Target sequence, urease accessory protein UreF from Rhodobacterales: MPTEQSILTLSQWISPSYPVGSFTYSHGLEALVNLQWLGNADSLSEWLFNILQHGAARTDALFLAAAYKCNSDEALIEINRKARALASSQERLLEMDELGKAFKSVTEAVWPIEIDELVYPIAIGFCANVERIELNLTTSLYLQAYVSNLVSAAQRLMPLGQTEAQKIIKTLSPICLQVADETRDGNLDHIYSSVFISDIAAMKHETQVSRIFKT

Starting sequence of the 73-residue minibinder: EKLPKKKREALKTVWQYFGYFLIYLIKKNKSKLTSEEIEALKRLKRDELSDDEADKLFISLIKKLEKFKKIIN

Folding the sequences together gives this model.
């Protein structure tokens, strides 16, 4: 596959004008600012660094890679069930479902791809494999968009100038590359190496099914 | 002790989006979650905590995040 076409396709999928790119995490950031946990470029940069290294961005990268490497629809559906079980709340799970439906709807209308109902990083990993886009490129651009979207949201919530915003994105670019490389095997056991997260995630399955049927 | 309503709701929102990362930070601070806190976090994930229960949980968890005060404060 030509590298130029891969970049153009990924750039479209991760664009703020794509239905999943511009709204994600803004309520979480607003809450952090309201608590005065974030308030300037330094605190934002440190928060994003840790999210990439140890937080949701790294988890997304692992699920993206696992989906990319899937050999069957059954395995893909199981990976998606694990991602949904890791949702930190019912409200977050409903948001993840809406984002996945939006990505599926637009992408199926434009690309000749049939996409299951998947959470966003899993859908990206699956679609990148179908389009024969390189995994490391996909994860790297996904993480850069993740950072850029959060920095853009933060600019509306705190005093953060355009130059400061670009410095944060530039500074974190090597970390995005590092995390993409470290997560390339898609080994989901690394997510559950934190025993507390595994214990908490395992209790949600029955309640999620019941809530979904009532919506 | 009780939290102001606005602070409780903001903390609920933070845990909705970043809860697992905050648990990681507590562990990185060499703090331990008690069995009671773990059970409360499971109930919070299912939206099963009363306001009083949520306040007790959040007050305890904030103390365990003190090492990152410049981020939290």
């Amino acid at each position: 596959m030509p590298t130029e076409q891969s970049i153009l396709t990924l750039s479209q999928w991760i664009s703020p004008s794509y239905p999943v790119g511009s709204f994600t995490y803004s309520h979480g950031l607003e809450a952090l600012v309201n608590l005065q946990w974030l308030g300037n470029a330094d605190s934002l940069s440190e928060w994003l660094f840790n999210i990439l290294q140890h937080g949701a961005a790294r988890t997304d990268a692992l699920f993206l890679a696992a989906a990319y490497k899937c050999n069957s629809d059954e395995a893909l559906i199981e990976i998606n069930r694990k991602a949904r079980a890791l949702a930190s709340s019912q409200e977050r799970l409903l948001e993840m479902d809406e984002l996945g439906k939006a990505f599926k709807s637009v992408t199926e209308a434009v690309w000749p791809i049939e996409i299951d109902e998947l959470v966003y990083p899993i859908a990206i990993g699956f679609c990148a494999n179908v389009e024969r886009i390189e995994l490391n490129l996909t994860t790297s651009l996904y993480l850069q968009a993740y950072v850029s979207n959060l920095v853009s949201a933060a600019q509306r919530l705190m005093p953060l100038g355009q130059t400061e915003a670009q410095k944060i994105i530039k500074t974190l670019s090597p970390i995005c590359l590092q995390v993409a490389d470290e997560t390339r095997d898609g080994n989901l056991d690394h997510i559950y190496s934190s025993v507390f997260i595994s214990d908490i995630a395992a209790m949600k399955h029955e309640t999620q099914v019941s809530r979904i049927f009532k919506t | 002790e009780k939290l102001p309503k606005k602070k409780r709701e903001a903390l609920k929102t933070v845990w909705q989006y970043f809860g697992y990362f905050l648990i990681y930070l507590i562990k990185k601070n060499k703090s331990k979650l008690t069995s009671e806190e773990i059970e409360a976090l499971k109930r919070l994930k299912r939206d099963e905590l009363s306001d009083d229960e949520a306040d007790k949980l959040f007050i305890s968890l904030i103390k365990k995040l003190e090492k990152f005060k410049k981020i939290i404060n």

The site on UreF was mostly helical. Target residues Ala31, Leu32, Leu35, Trp37, Trp47 and Ile51 formed a nonpolar surface that received helix 1 of the binder, which also reached His54, the Ser88 loop and Phe196. Binder helix 2 lay against target Phe196 and Ile200, and the end of helix 3 met target Trp37, Glu46 and Trp47. All structures and binding outcomes described here were computed, and none was tested experimentally. Each variant was made from, and compared with, the best design so far, termed the template.

## Variant 1: p.Val14Asp

The substitution p.Val14Asp in helix 1 was predicted to diminish binding greatly. Binder Val14 had nestled among target Ala31, Leu32 and Leu35, whereas the variant could not be placed reliably on UreF. Burying a carboxylate among these nonpolar side chains would probably strip it of water without supplying a polar partner.

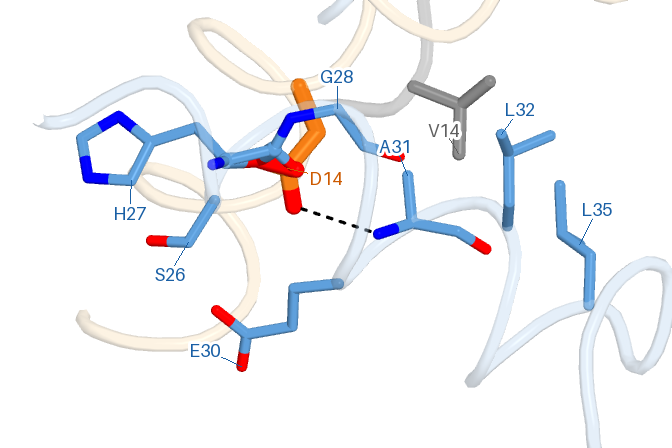
The p.Val14Asp substitution, with the old side chain in gray, the new one in orange, and target residues including Ala31, Leu32 and Leu35 in blue. Throughout, dashed lines are the polar contacts of just the one model drawn; only those that persist from model to model count as bonds in the text.

## Variant 2: p.Phe21Asp and p.Ile72Val

Predicted binding was essentially unchanged by p.Phe21Asp in helix 1 together with p.Ile72Val in helix 3, and the template was retained. Binder Phe21 had touched target Trp47, Asn50, Ile51, His54 and Gly55. Aspartate kept Trp47 and Gly55 and hydrogen-bonded to the target Ala56 backbone, while binder Val72 added target Gln36 and Leu38 to the existing Trp37 contact. Gains and losses may have cancelled.

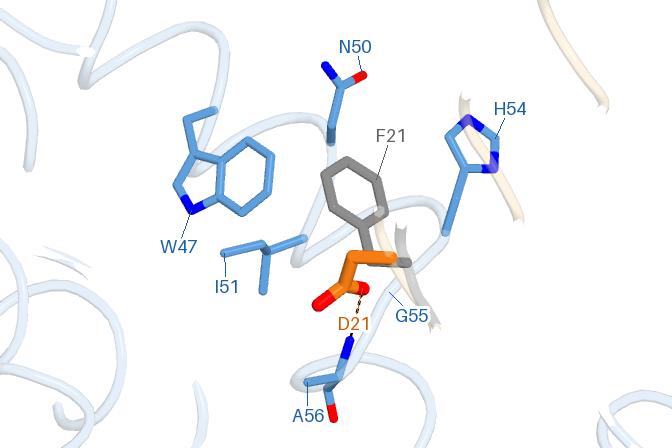
The p.Phe21Asp substitution beside target Trp47, His54, Gly55 and Ala56.

## Variant 3: p.Tyr24Met and p.Ile71Met

The calculation neither favored nor disfavored p.Tyr24Met in helix 1 combined with p.Ile71Met in helix 3. In a shifted pose, binder Met24 only grazed target His54, to which the tyrosine had hydrogen-bonded. Binder Met71 stayed against target Glu46 but exchanged Trp47 for Asn50. The hydrogen bond thus appeared dispensable, although neither substitution was kept.

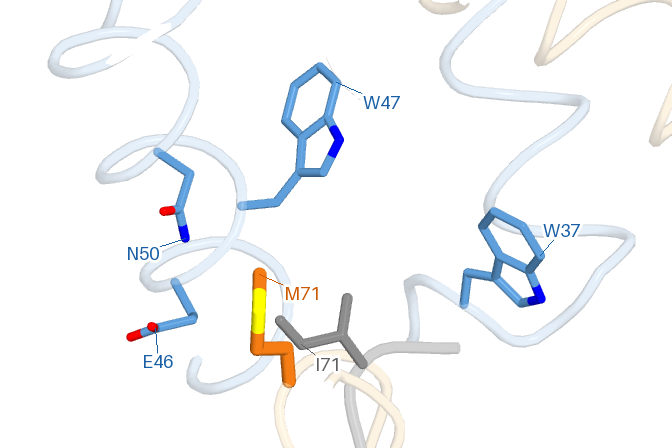
The p.Ile71Met substitution with target Trp37, Glu46, Trp47 and Asn50.

## Variant 4: p.Ala10Lys and p.Tyr17Thr

Predicted affinity fell sharply with p.Ala10Lys and p.Tyr17Thr, both in helix 1. Binder Ala10 had rested on target Ala31 and Leu35, while binder Tyr17 had contacted target His27, Gly28 and Arg92 and hydrogen-bonded to Glu95. No dependable complex emerged for the variant. Threonine probably lacked the reach of tyrosine, and lysine may have suited the nonpolar patch poorly, but their effects could not be separated.

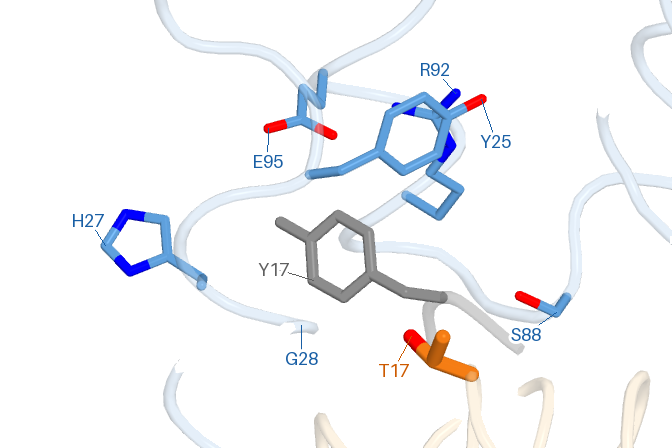
The p.Tyr17Thr substitution overlaid on the template pose, near target His27, Gly28, Arg92 and Glu95.

## Variant 5: p.Lys42Glu

Computed binding held steady after the charge reversal p.Lys42Glu in helix 2, which was not carried forward. Binder Lys42 had lain against target Asp199, Ile200 and Met203, whereas glutamate made no persistent contact. Elsewhere a few contacts lapsed, and binder Tyr20 gained a hydrogen bond to the target Ala87 backbone. The lysine's contacts seemed to contribute little overall.

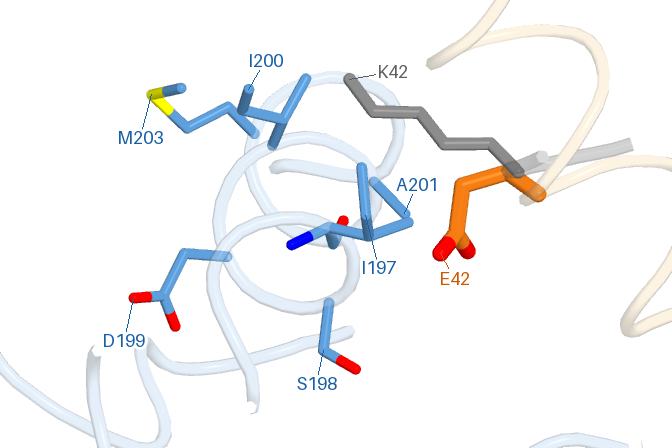
The p.Lys42Glu substitution alongside target Asp199, Ile200 and Met203.

## Variant 6: p.Leu41Tyr and p.Lys42Leu

The adjacent helix 2 substitutions p.Leu41Tyr and p.Lys42Leu were strongly disfavored by the calculation. Both original residues had touched target Ile200, and the variant's placement became uncertain. Because position 42 had tolerated glutamate, crowding by the larger Tyr41 was a plausible cause, though an effect of Leu42 could not be excluded.

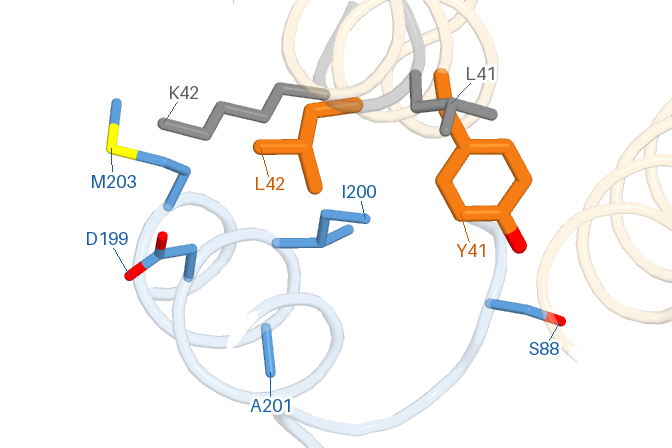
The p.Leu41Tyr and p.Lys42Leu substitutions overlaid on the template pose, with target Ser88, Ile200 and Met203.

## Variant 7: p.Tyr20Leu and p.Lys45Asn

Combining p.Tyr20Leu in helix 1 with p.Lys45Asn in helix 2 left predicted affinity about level, so the template stood. Binder Tyr20 had hydrogen-bonded to the target backbone at Leu86, and binder Lys45 at Ala85, Ala87 and Ala201. These bonds disappeared, leaving the leucine against target Ile200 and the asparagine against target Met203. Binder Asp47 also no longer lay close to target Glu91, and relief of that repulsion may have offset the losses.

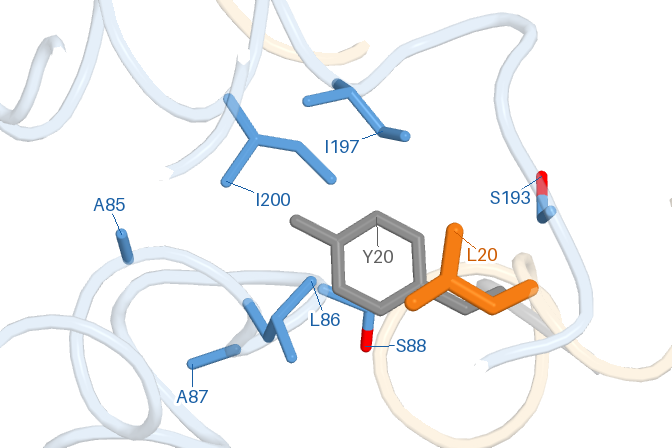
The p.Tyr20Leu substitution among target Leu86, Ser88, Ile197 and Ile200.

## Variant 8: p.Leu11Arg

Predicted binding was reduced by p.Leu11Arg in helix 1. Binder Leu11 had leaned on target Leu35 and Trp37, and with arginine no well-defined binding mode was found. As at position 14, a charged group was probably a poor replacement for an aliphatic side chain on this surface.

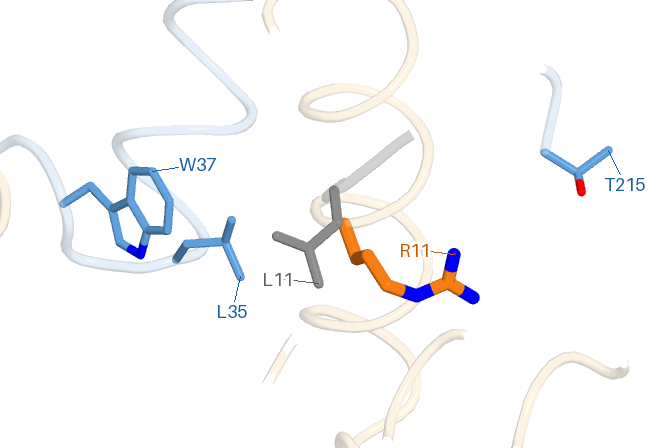
The p.Leu11Arg substitution next to target Leu35 and Trp37.

## Variant 9: p.Phe21Val

The single helix 1 substitution p.Phe21Val was predicted to boost binding greatly, and this variant became the template. Valine retained the contacts with target Trp47, Asn50 and Ile51 but gave up His54 and Gly55, while binder Lys70 newly reached target Glu46. A compact nonpolar side chain may have fitted better than the aromatic ring, without the cost of burying the aspartate tried earlier. The contacts alone did not explain the size of the gain.

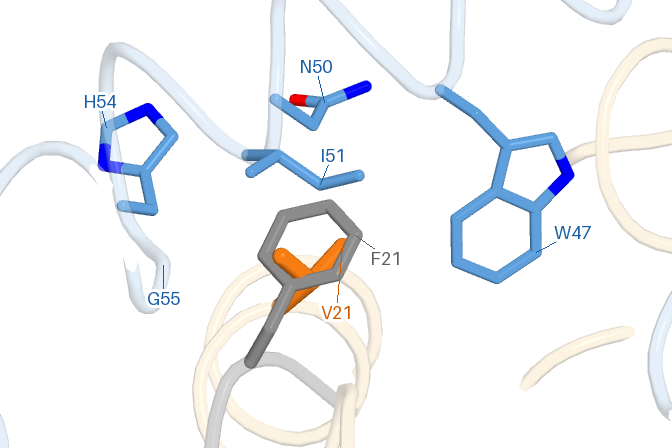
The p.Phe21Val substitution facing target Trp47, Asn50, Ile51 and His54.

## Variant 10: p.Glu48Ser and p.Ile72Arg

Computed binding scarcely moved with p.Glu48Ser in a loop and p.Ile72Arg in helix 3, and neither was adopted. Binder position 48 had no lasting target contact before or after. The pose shifted, arginine lost the isoleucine's contact with target Trp37, and binder Lys70 and Ile71 left target Glu46 and Trp47, respectively. This suggested that the tip of helix 3 was a secondary part of the interface.

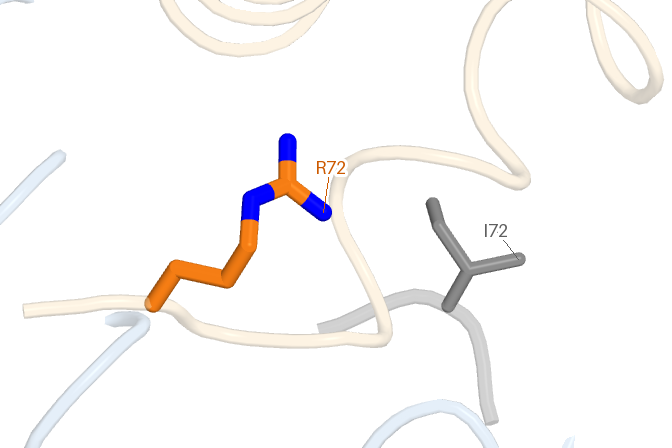
The p.Ile72Arg substitution, with the old binder overlaid on the new pose and no target residue near enough to draw.

## Variant 11: p.Tyr24Lys and p.Ile62Glu

Predicted affinity rose with p.Tyr24Lys in helix 1 and p.Ile62Glu in helix 3, and both joined Val21 in the template. Lysine preserved the contact with target His54, and glutamate settled against target Trp37, which isoleucine had only brushed. As the pose shifted, binder Val14 and Lys69 also reached target Trp37, and binder Phe68 took over from Ile71 on target Trp47. Fuller coverage of these tryptophans may explain the gain, but neither substitution was tested alone.

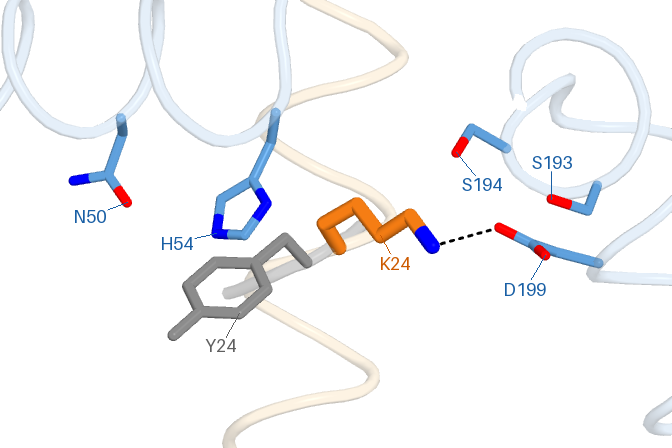
The p.Tyr24Lys substitution with target Asn50, His54 and Asp199.

## Variant 12: p.Tyr20Lys and p.Leu33Phe

Computed binding went down steeply when p.Tyr20Lys in helix 1 accompanied p.Leu33Phe in a loop. In this template, binder Tyr20 lay against target Phe196, while binder Leu33 had no stable target contact. The variant yielded no trustworthy pose. Replacing aromatic packing with a charge was a likely cause, although the loop substitution may have contributed.

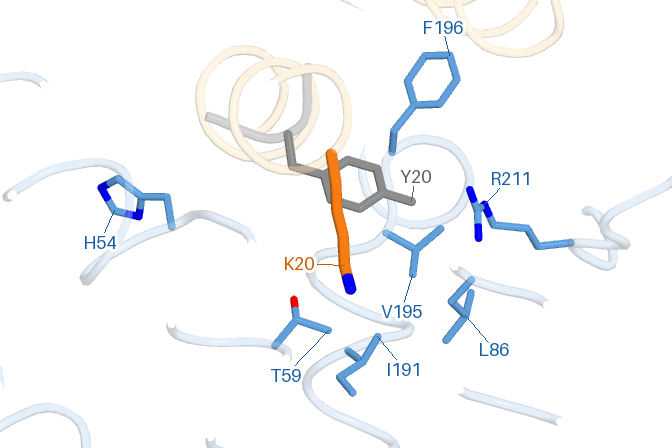
The p.Tyr20Lys substitution overlaid on the template pose, near target His54, Val195 and Phe196.

## Variant 13: p.Tyr20Pro

The calculation disfavored p.Tyr20Pro. Proline touched target Val195 in place of Phe196, and a new hydrogen bond from binder Tyr17 to target Glu91 evidently did not compensate. Besides removing the aromatic ring, proline lacks a backbone amide hydrogen and may have strained helix 1.

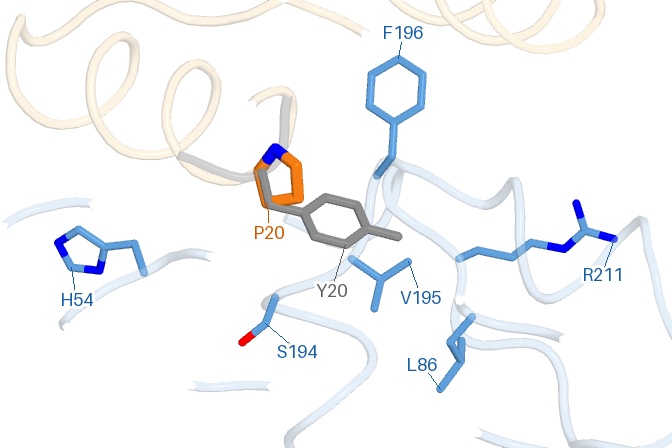
The p.Tyr20Pro substitution beside target Val195 and Phe196.

## Variant 14: p.Phe68Tyr

In helix 3, p.Phe68Tyr was predicted to diminish binding. Binder Phe68 had sat against target Trp47, but tyrosine held no consistent contact, and binder Glu62 also parted from target Trp37. The added hydroxyl was perhaps difficult to accommodate or hydrate where the ring had been packed.

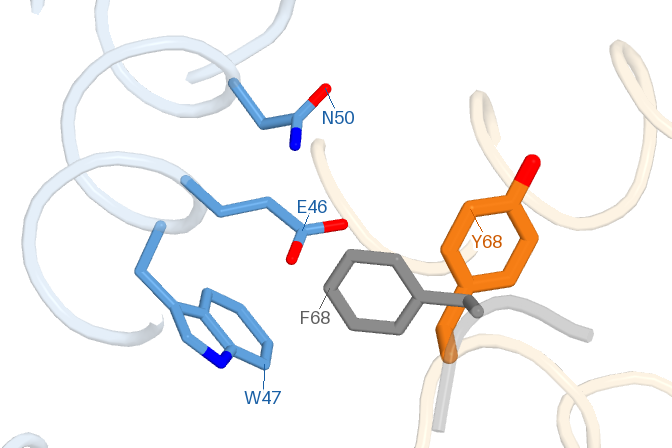
The p.Phe68Tyr substitution with target Glu46, Trp47 and Asn50.

## Variant 15: p.Ala10Glu and p.Lys32Glu

Predicted affinity fell with p.Ala10Glu in helix 1 and p.Lys32Glu in a loop. Binder position 10 exchanged target Leu35 for Ala31 and a hydrogen bond to Asn34, while position 32 remained without a steady partner. The pose shifted, creating a salt bridge between binder Lys28 and target Glu46 but separating binder Tyr17 and Tyr20 from target His27 and Phe196, respectively. The new polar contacts apparently did not repay the lost packing, though neither substitution could be singled out.

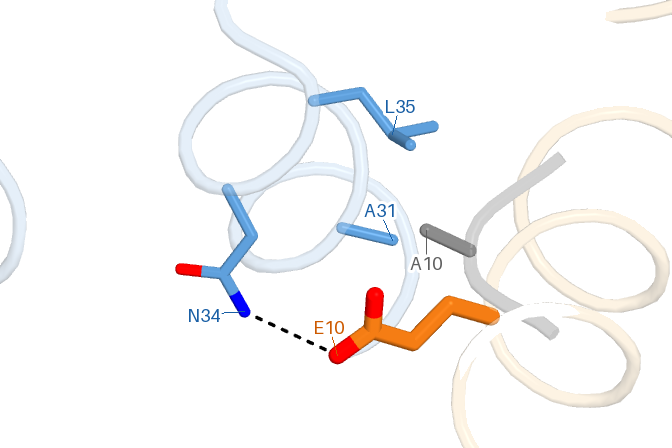
The p.Ala10Glu substitution near target Ala31, Asn34 and Leu35.

## The final design and the preferences of UreF

The best design was variant 11, carrying p.Phe21Val, p.Tyr24Lys and p.Ile62Glu. Its predicted binding was greatly improved over the start, and its interface was modelled with confidence.

Final sequence: EKLPKKKREALKTVWQYFGYVLIKLIKKNKSKLTSEEIEALKRLKRDELSDDEADKLFISLEKKLEKFKKIIN

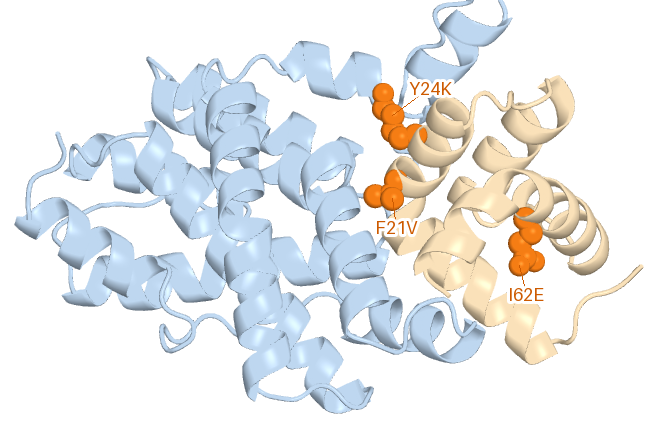
The final complex, with the target in pale blue, the binder in pale orange, and side chains that differ from the start as orange spheres.

The predictions favored an interface carried by a largely nonpolar face of helix 1. Binder Ala10, Leu11 and Val14 supplied small or aliphatic side chains to the target surface around Leu35. Binder Tyr17 covered target His27 and Gly28, and binder Phe18, which was never varied, spanned target Leu32, Trp47 and Ile51. At binder position 21, compact, nonpolar valine gave the clearest gain. Position 20 appeared to suit a sizeable uncharged residue, with tyrosine meeting target Phe196 and leucine tolerated in an earlier paired variant.

On helix 3, the calculation preferred phenylalanine to tyrosine at position 68, against target Trp47. Charge was acceptable in places, since binder Lys24 and Glu62 were favored as a pair beside target His54 and Trp37, and positions 42 and 72 tolerated charged replacements. The predictions argued against charge at binder positions 11 and 14 and proline at 20. Less certainly, because the evidence came from paired substitutions, they also argued against charge at 10 or 20, a short side chain at 17 and a bulky ring at 41. Overall, they favored well-fitted nonpolar packing over additional hydrogen bonds.